Fitting a nanobody to a helical face of a DUF7795 protein

A helical surface that mixes oily, aromatic and charged side chains poses a chemical problem. A binder has to cover the oily parts closely, yet any polar group it shuts away from water needs a new partner. The target here, a DUF7795 domain-containing protein from Marchantiales (possibly just one domain of it), offered such a surface to a nanobody of 120 residues. All structures and binding effects described here came from computation, not from experiment.

Target sequence: MGEIEEAFKLFMDWVVYLNGLHKLGGQILVEFAKKLGAYRRAKKEEAEYFARVAAAAHSQRLSLYLGPGSWLEDTSKALAAKLDSATTRLWIYLNEAHECLNHLAGISKDAIEEHSEHEATRELERFNLSTGDEVCAGADRTTRNGKFQGRLPFSEYSSMMALIYKMLEEDYNMQRKIVEALGLDTPADALTEYCTMWLEQPCIKWYVIDRALSWTQIPEESMS

Starting nanobody: QVQLQESGGGLVQAGGSLRLSCAASGSNLGLFMYGWYRQAPGKEREFVAGIRGHIRTKYADSVKGRFTISRDNDTVYLQMNSLKPEDTAVYYCAAGDLFPFDREEDYDYWGQGTQVTVSS

Predicted structure:
Amino acid sequence: MGEIEEAFKLFMDWVVYLNGLHKLGGQILVEFAKKLGAYRRAKKEEAEYFARVAAAAHSQRLSLYLGPGSWLEDTSKALAAKLDSATTRLWIYLNEAHECLNHLAGISKDAIEEHSEHEATRELERFNLSTGDEVCAGADRTTRNGKFQGRLPFSEYSSMMALIYKMLEEDYNMQRKIVEALGLDTPADALTEYCTMWLEQPCIKWYVIDRALSWTQIPEESMS
Amino acid sequence: QVQLQESGGGLVQAGGSLRLSCAASGSNLGLFMYGWYRQAPGKEREFVAGIRGHIRTKYADSVKGRFTISRDNDTVYLQMNSLKPEDTAVYYCAAGDLFPFDREEDYDYWGQGTQVTVSS
Repeated sequence: MGEIEEAFKLFMDWVVYLNGLHKLGGQILVEFAKKLGAYRRAKKEEAEYFARVAAAAHSQRLSLYLGPGSWLEDTSKALAAKLDSATTRLWIYLNEAHECLNHLAGISKDAIEEHSEHEATRELERFNLSTGDEVCAGADRTTRNGKFQGRLPFSEYSSMMALIYKMLEEDYNMQRKIVEALGLDTPADALTEYCTMWLEQPCIKWYVIDRALSWTQIPEESMS
Repeated sequence: QVQLQESGGGLVQAGGSLRLSCAASGSNLGLFMYGWYRQAPGKEREFVAGIRGHIRTKYADSVKGRFTISRDNDTVYLQMNSLKPEDTAVYYCAAGDLFPFDREEDYDYWGQGTQVTVSS
């Protein structure tokens, strides 16, 4: 096994982890949307109840008696608390996803730096050996790709990591904008669009992810 | 509901090793976060190790380098090496979703515990 193949497998392990986080975030967002609908219905019933009470005799006084102690207000207050919890959980997801992107960038950067050091060392050794006249005697150059378990050049791994990182960063930025836009006043059609965008992940080219997984022997079902 | 069942506890001499297992069963087997906690007699329950997904881990300072948490689907393992008498406790498996590892109130499901005793 080579150092780049190990780094790439670690990179893809974190990609699988981020995908799991993303699915959990999607469940929380869908729950938020459902609970917001329930909250709005509860607030509408609350307003209709108080309008009927206010129209009766003693409307001001009766409204005060029925105000904060109403079971309708208890229901909407419980739903508001669940919406706040869902929002908090979505921000926890965003923080962890951002940390995961930092890990991915770090793995890629470390692999590139390590490779550059090995290439510099190899070029120095090659320069020292070739000071004589042995270049033509070494007409046989064994390709590294055909001899190593990785089977791919370093540049294939580093290019794939960069491509995947960029897609995941764009997907994260989309998710952050969605969460920033959530509130008690978010329109229902906007919520439907946010859930659709979250689940479809339009920034992700899945054939790229699948190809990368095949290089590591990580099962594709790990991403399902 | 989800049920957690610990196994692998027992008596071991100082310096020895044990491997704890936690099997999750029930209707929601896609739990994302698992943790191990322990409680010694007369002490408060304390965080030992946690895993989120298959790769994100955290350890209490007292066990770093000696304990390793790992996961295979719905089974979580705690490999405990270089055991000390102060590791003697009941070990509990816990599961939850997406919160900090070391806040026990954020775990929704708990096992019954398994006794680990380290003799000097």

Residues are numbered sequentially along each chain, without an antibody numbering scheme. Every swap was made in the nanobody, whose binding loops are CDR1, CDR2 and CDR3, and each design was built on and compared with the running best.

The first design combined p.Phe32Leu in CDR1 with p.Phe99Gly in CDR3. Neither phenylalanine had known partners, because the starting nanobody could not be placed reliably on the target. The design ranked better and became the running best. Leu32 made no lasting contact, and Gly99 only grazed the target's Ile92. Shedding bulk may have let the loops settle against the helices, but neither swap could be credited alone.

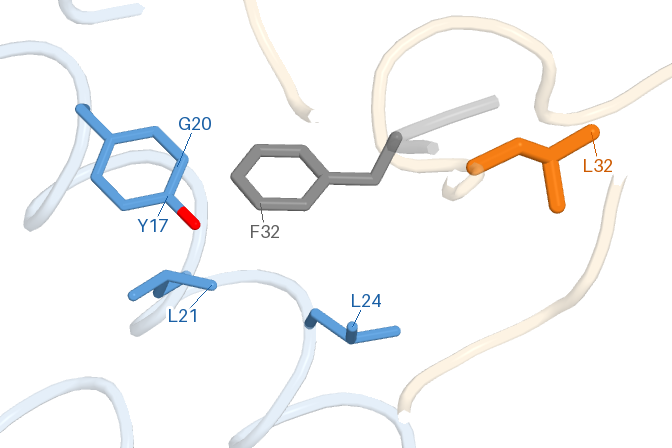
The p.Phe32Leu swap near target Tyr17, Gly20, Leu21 and Leu24, with the old side chain gray, the new one orange and target residues blue. Here and below, any dashes link polar atoms that lie close in one sampled model; the text counts only contacts that most of the models share.

Next, p.Leu32Phe restored the CDR1 ring where leucine had found no steady partner, while p.Arg52Lys replaced a CDR2 arginine that lay against the target's Tyr17. Predicted affinity rose, and both swaps were kept. Phe32 now covered target Tyr17, Gly20, Leu21 and Leu24. Lys52 still touched Tyr17 and formed a salt bridge with target Glu96. The nanobody's His54 and Asp97 also gained contact with target Tyr17 and Leu24, respectively. A glycine leaves a hollow on a helix, which plausibly suited the flat ring, though the charge pair may have contributed too.

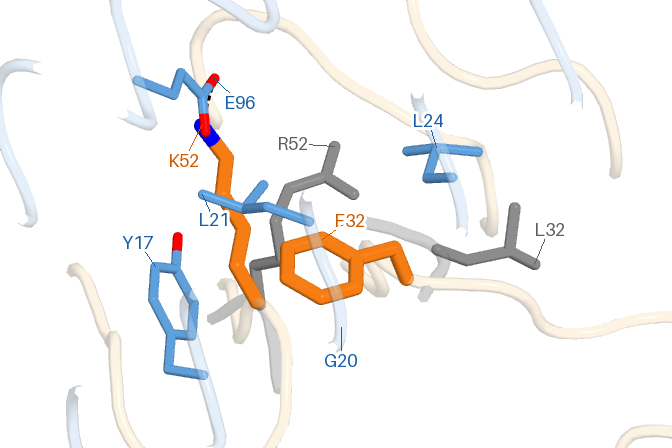
The swaps p.Arg52Lys and p.Leu32Phe with target Tyr17, Gly20, Leu21, Leu24 and Glu96.

In CDR2, p.Arg56Asn replaced an arginine that rested on the target's Trp14 and Tyr17 and formed salt bridges with its Glu96 and Glu99. This single swap was predicted to be advantageous and was carried forward. Asn56 kept both aromatic contacts and added a hydrogen bond to Tyr17. Exposed salt bridges often yield little once the cost of displacing water is paid, so a short, well-placed amide may have been worth more.

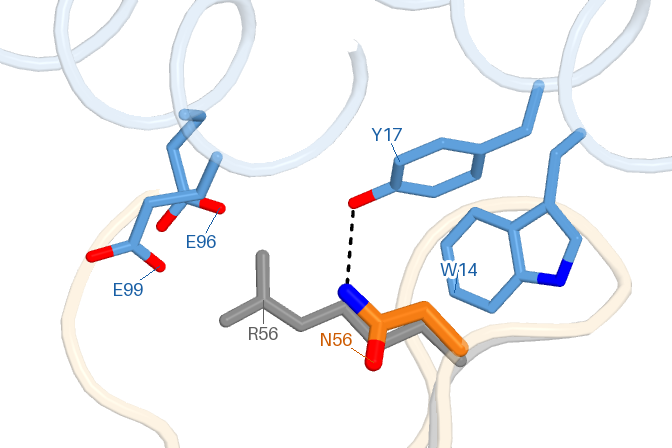
The p.Arg56Asn swap beside target Trp14, Tyr17, Glu96 and Glu99.

Another design paired p.Gly53Asp, at a CDR2 glycine that just brushed the target's Tyr17, with p.Asn56Phe, at the asparagine hydrogen-bonded to that tyrosine. It ranked far worse and was set aside. Asp53 hardly reached Tyr17, and Phe56 met target Trp14 and Tyr17 without the hydrogen bond. The nanobody also shifted, and its Ile55 lost contact with target Asp13 and Trp14. The missing bond, or the loss of glycine's backbone freedom, could have unsettled the loop.

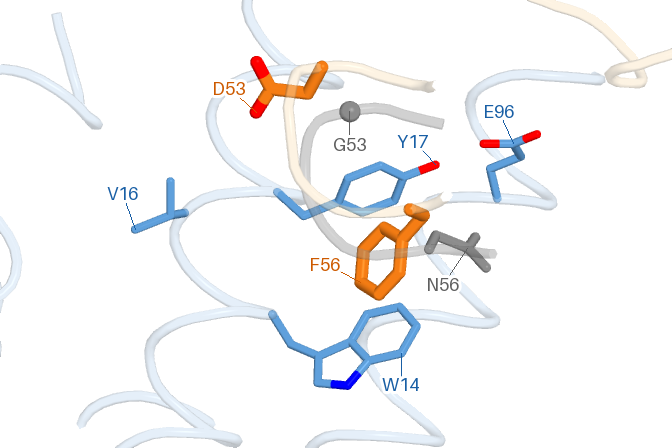
The swaps p.Asn56Phe and p.Gly53Asp with target Trp14, Val16, Tyr17 and Glu96.

The swaps p.Ile55Met and p.Leu98Arg altered two hydrophobic contacts. Ile55 in CDR2 had lain on target Asp13, Trp14 and Tyr17, and Leu98 in CDR3 among target Leu21, Leu24, Ile92, Tyr93 and Glu96. Predicted affinity fell steeply, so the running best stood. No reliable binding arrangement emerged. Forcing a charge into a mostly oily pocket was a likely cause, although the more flexible methionine may have shared the blame.

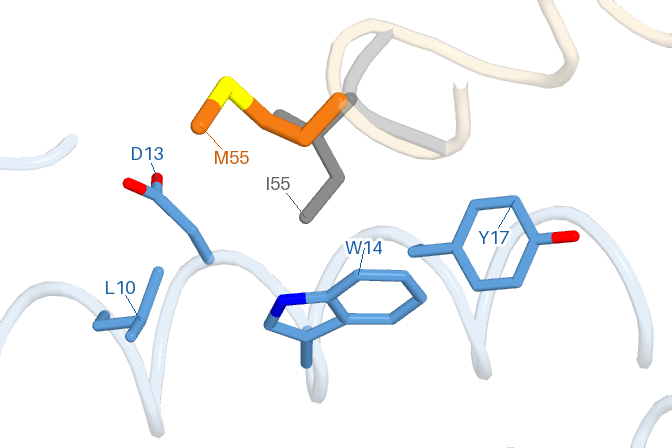
The p.Ile55Met swap, overlaid on the earlier pose, with target Leu10, Asp13, Trp14 and Tyr17.

With p.Gly53Phe and p.Leu98Phe, rings replaced the glycine at the edge of target Tyr17 and the leucine in that pocket. The pair was predicted to be highly damaging and was dropped. Phe53 lay on target Val16 and Tyr17, while Phe98 reached target Ile28 but lost Glu96. The nanobody's His54 gained a hydrogen bond to target Asp13, and its Asp97 left target Leu24. New contacts thus did not ensure a better design, perhaps because the rigid rings disturbed their neighbors.

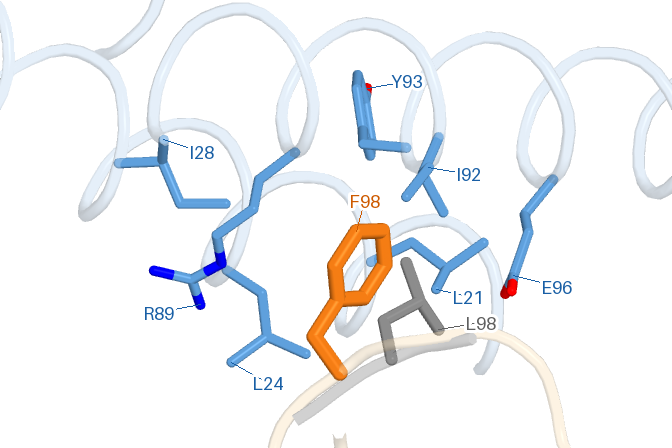
The p.Leu98Phe swap among target Leu21, Leu24, Ile28, Arg89, Ile92, Tyr93 and Glu96.

The following design carried p.Gly30Met in CDR1 with p.Asp97Ala and p.Glu104Pro in CDR3. Gly30 and Glu104 had no stable partners, whereas Asp97 touched the target's Leu24 and formed a salt bridge with its Arg89. The combination was predicted to be tolerated, ranking about level, and was not adopted. Met30 skimmed target Gln27, Ala97 skimmed Leu24, and Pro104 had no steady contact. Either the lost salt bridge mattered little or the other swaps offset it.

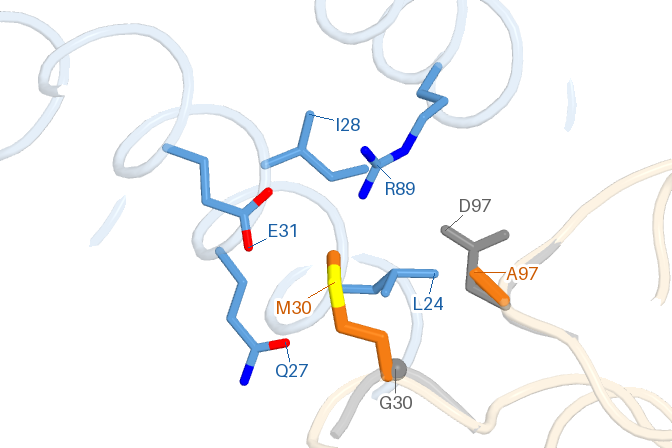
The swaps p.Asp97Ala and p.Gly30Met near target Leu24, Gln27, Ile28, Glu31 and Arg89.

Then p.Lys52Arg, at the lysine touching target Tyr17 and paired with Glu96, was joined to p.Leu98Phe, at the leucine seated by target Leu21, Leu24 and Ile92. This design was expected to reduce affinity sharply and was discarded. Both new residues kept their predecessors' partners. The nanobody's His54 gained contact with target Asp13, while its Asp97 lost the salt bridge to Arg89. These changes explained little of so large a drop. Both designs containing Phe98 had fared badly, suggesting a poor fit for the ring, though it was never tested alone.

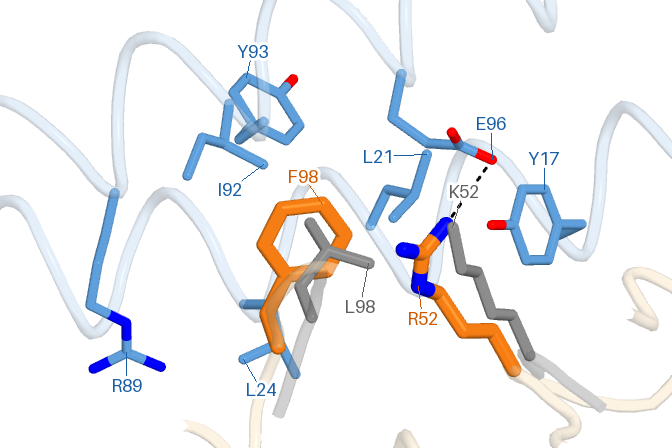
The swaps p.Leu98Phe and p.Lys52Arg with target Tyr17, Leu21, Leu24, Arg89, Ile92, Tyr93 and Glu96.

Neutral amides came in with p.Lys52Gln and p.Asp97Asn, replacing the residues that formed salt bridges with target Glu96 and Arg89, respectively. The result ranked far below the running best, which stayed in place. The model could no longer position the nanobody with confidence. Since a design lacking the Asp97 charge had been tolerated, the loss of Lys52 was the stronger suspect.

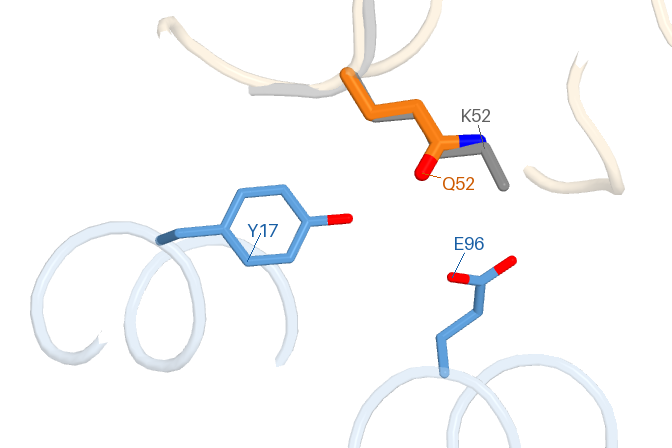
The p.Lys52Gln swap, superimposed on the earlier pose, beside target Tyr17 and Glu96.

In CDR2, p.Ile55Thr and p.Asn56Trp changed neighbors that both lay on the target's Trp14 and Tyr17, the isoleucine also touching Asp13 and the asparagine supplying its hydrogen bond. A large fall in predicted affinity followed, and neither swap was kept. The complex had no dependable pose. Threonine probably offered too little oily surface, or tryptophan could not stand in for the small amide, or both.

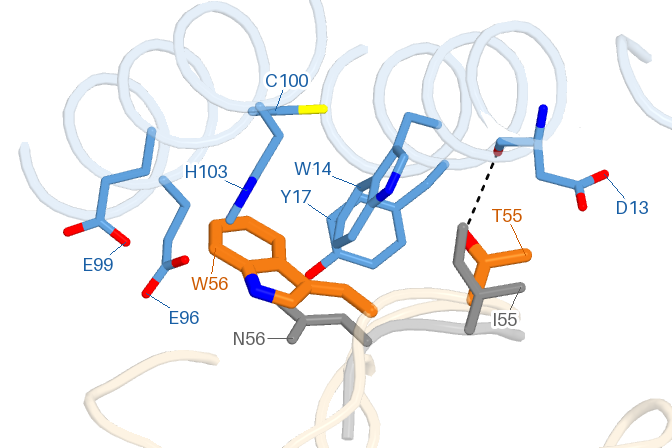
The swaps p.Asn56Trp and p.Ile55Thr with target Asp13, Trp14, Tyr17, Glu96, Glu99, Cys100 and His103.

The pair p.Phe32Ala and p.Asn56Ala trimmed the ring over target Tyr17, Gly20, Leu21 and Leu24, and the amide bonded to Tyr17. It ranked worse and was left behind. Ala32 only brushed target Leu24 and Tyr93, and Ala56 touched Trp14 and Tyr17 without a hydrogen bond. The nanobody's Asp97 gained a hydrogen bond to target Tyr93, but both it and Leu98 lost Leu24. Thinner coverage of the oily patch and the missing bond to Tyr17 were both plausible costs.

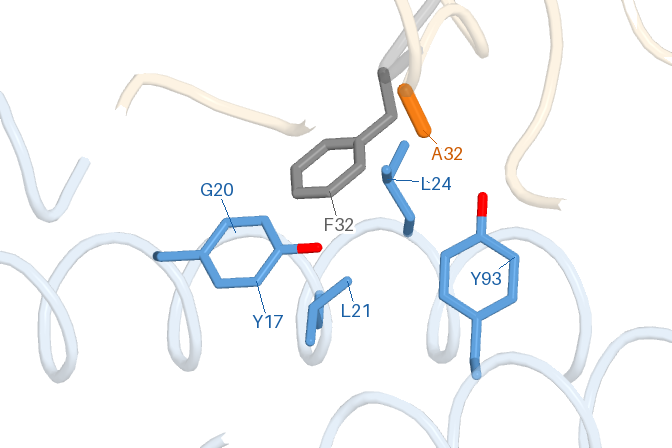
The p.Phe32Ala swap facing target Tyr17, Gly20, Leu21, Leu24 and Tyr93.

Arginines entered CDR2 through p.His54Arg and p.Ile55Arg. His54 had rested on target Val16 and Tyr17, and Ile55 on Asp13, Trp14 and Tyr17. The swaps were predicted to be severely damaging and went no further. No trustworthy pose remained. Although the acidic Asp13 was nearby, adjacent long, charged side chains were probably poor covers for a largely nonpolar surface.

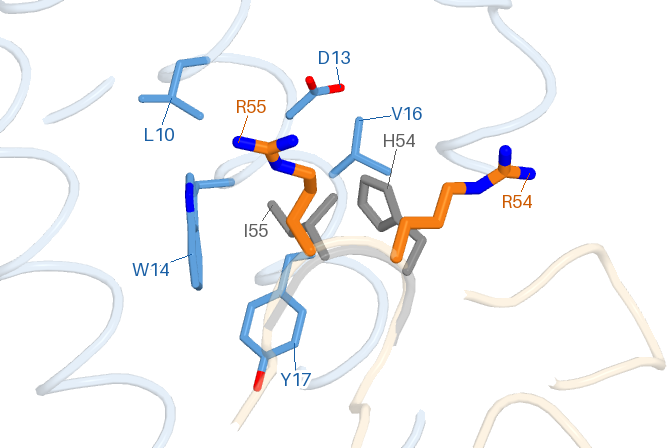
The swaps p.Ile55Arg and p.His54Arg, overlaid on the earlier pose, with target Leu10, Asp13, Trp14, Val16 and Tyr17.

On its own, p.Asn56Tyr replaced the amide that touched target Trp14 and hydrogen-bonded to Tyr17. Predicted affinity fell, and asparagine was retained. Tyr56 met both rings but made no hydrogen bond to Tyr17, and the nanobody's Leu98 lost target Leu21 and Glu96. This isolated swap suggested that position 56 favored a compact polar group, with extra bulk perhaps disturbing the fit as far away as CDR3.

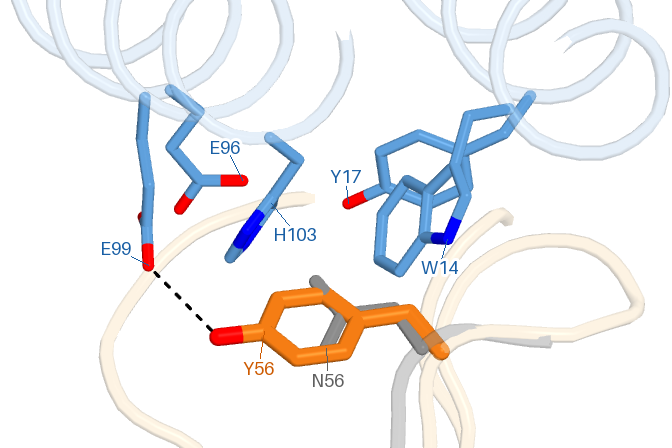
The p.Asn56Tyr swap near target Trp14, Tyr17, Glu96, Glu99 and His103.

A further design combined p.Phe32Arg, at the ring covering the hollow around target Gly20, with p.Gly99Val, at the CDR3 glycine that lightly touched target Ile92 and Glu96. It ranked much worse and was rejected. Its placement on the target was uncertain. Arginine may have brought an unpaired charge onto the oily patch, and branched valine may have crowded the loop.

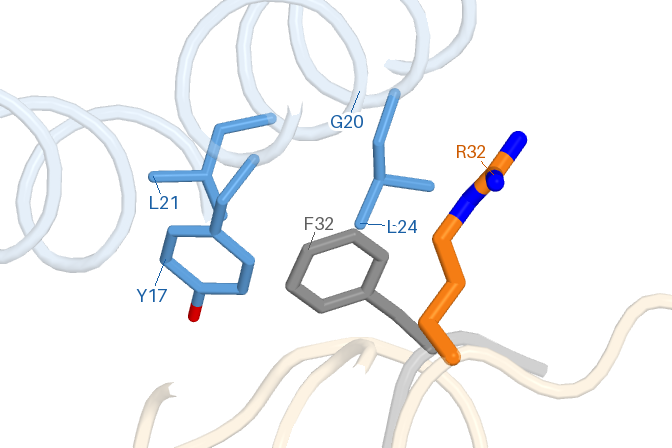
The p.Phe32Arg swap with target Tyr17, Gly20, Leu21 and Leu24.

In CDR1, p.Asn28Thr, p.Leu29Ser and p.Gly30Met rewrote a stretch with no lasting target contact. Together they were expected to enhance affinity, and the design became the running best. Thr28 still had no steady partner, Ser29 grazed target Gln27, and Met30 settled on Leu24 and Gln27. Methionine plausibly extended the hydrophobic contact. It had only skimmed Gln27 in an earlier design, however, so its new neighbors may have helped position it.

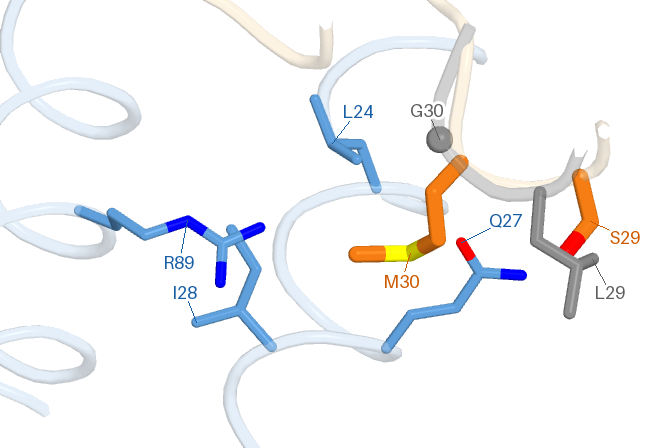
The swaps p.Gly30Met and p.Leu29Ser beside target Leu24, Gln27, Ile28 and Arg89.

That design was the best overall, ranking far above the start with a confidently predicted interface. Its net changes were p.Asn28Thr, p.Leu29Ser, p.Gly30Met, p.Arg52Lys, p.Arg56Asn and p.Phe99Gly.

Final nanobody: QVQLQESGGGLVQAGGSLRLSCAASGSTSMLFMYGWYRQAPGKEREFVAGIKGHINTKYADSVKGRFTISRDNDTVYLQMNSLKPEDTAVYYCAAGDLGPFDREEDYDYWGQGTQVTVSS

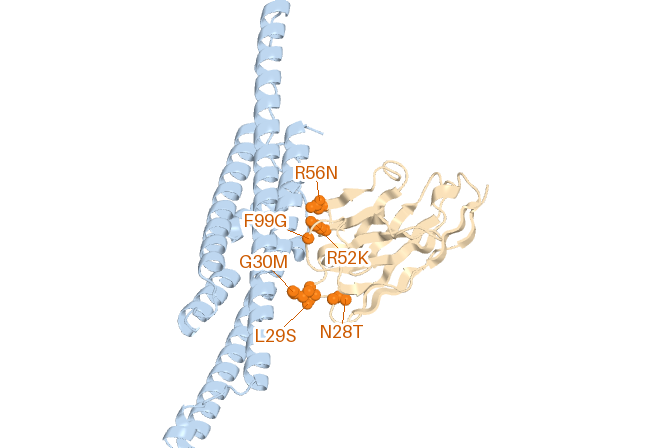
The whole final complex, with the target pale blue, the nanobody pale orange and side chains that differ from the start as orange spheres.

For this target, the predictions favored close coverage of its Tyr17 and the neighboring oily surface. On the nanobody, that meant an aromatic Phe32 over target Gly20, an aliphatic Leu98 among target Leu21, Leu24, Ile92 and Tyr93, and His54 and Ile55 against target Tyr17, with Met30 reaching target Leu24 and Gln27. The preferred polar partners were a compact Asn56 hydrogen-bonded to target Tyr17 and a positive Lys52 paired with target Glu96, while the Asp97 bridge to target Arg89 seemed less essential. The predictions also favored keeping glycine at nanobody positions 53 and 99, and avoiding arginine at 32, 54, 55 and 98 and aromatic rings at 56 and 98. Most of these preferences were inferred from combined swaps, and only those at position 56 were tested in isolation.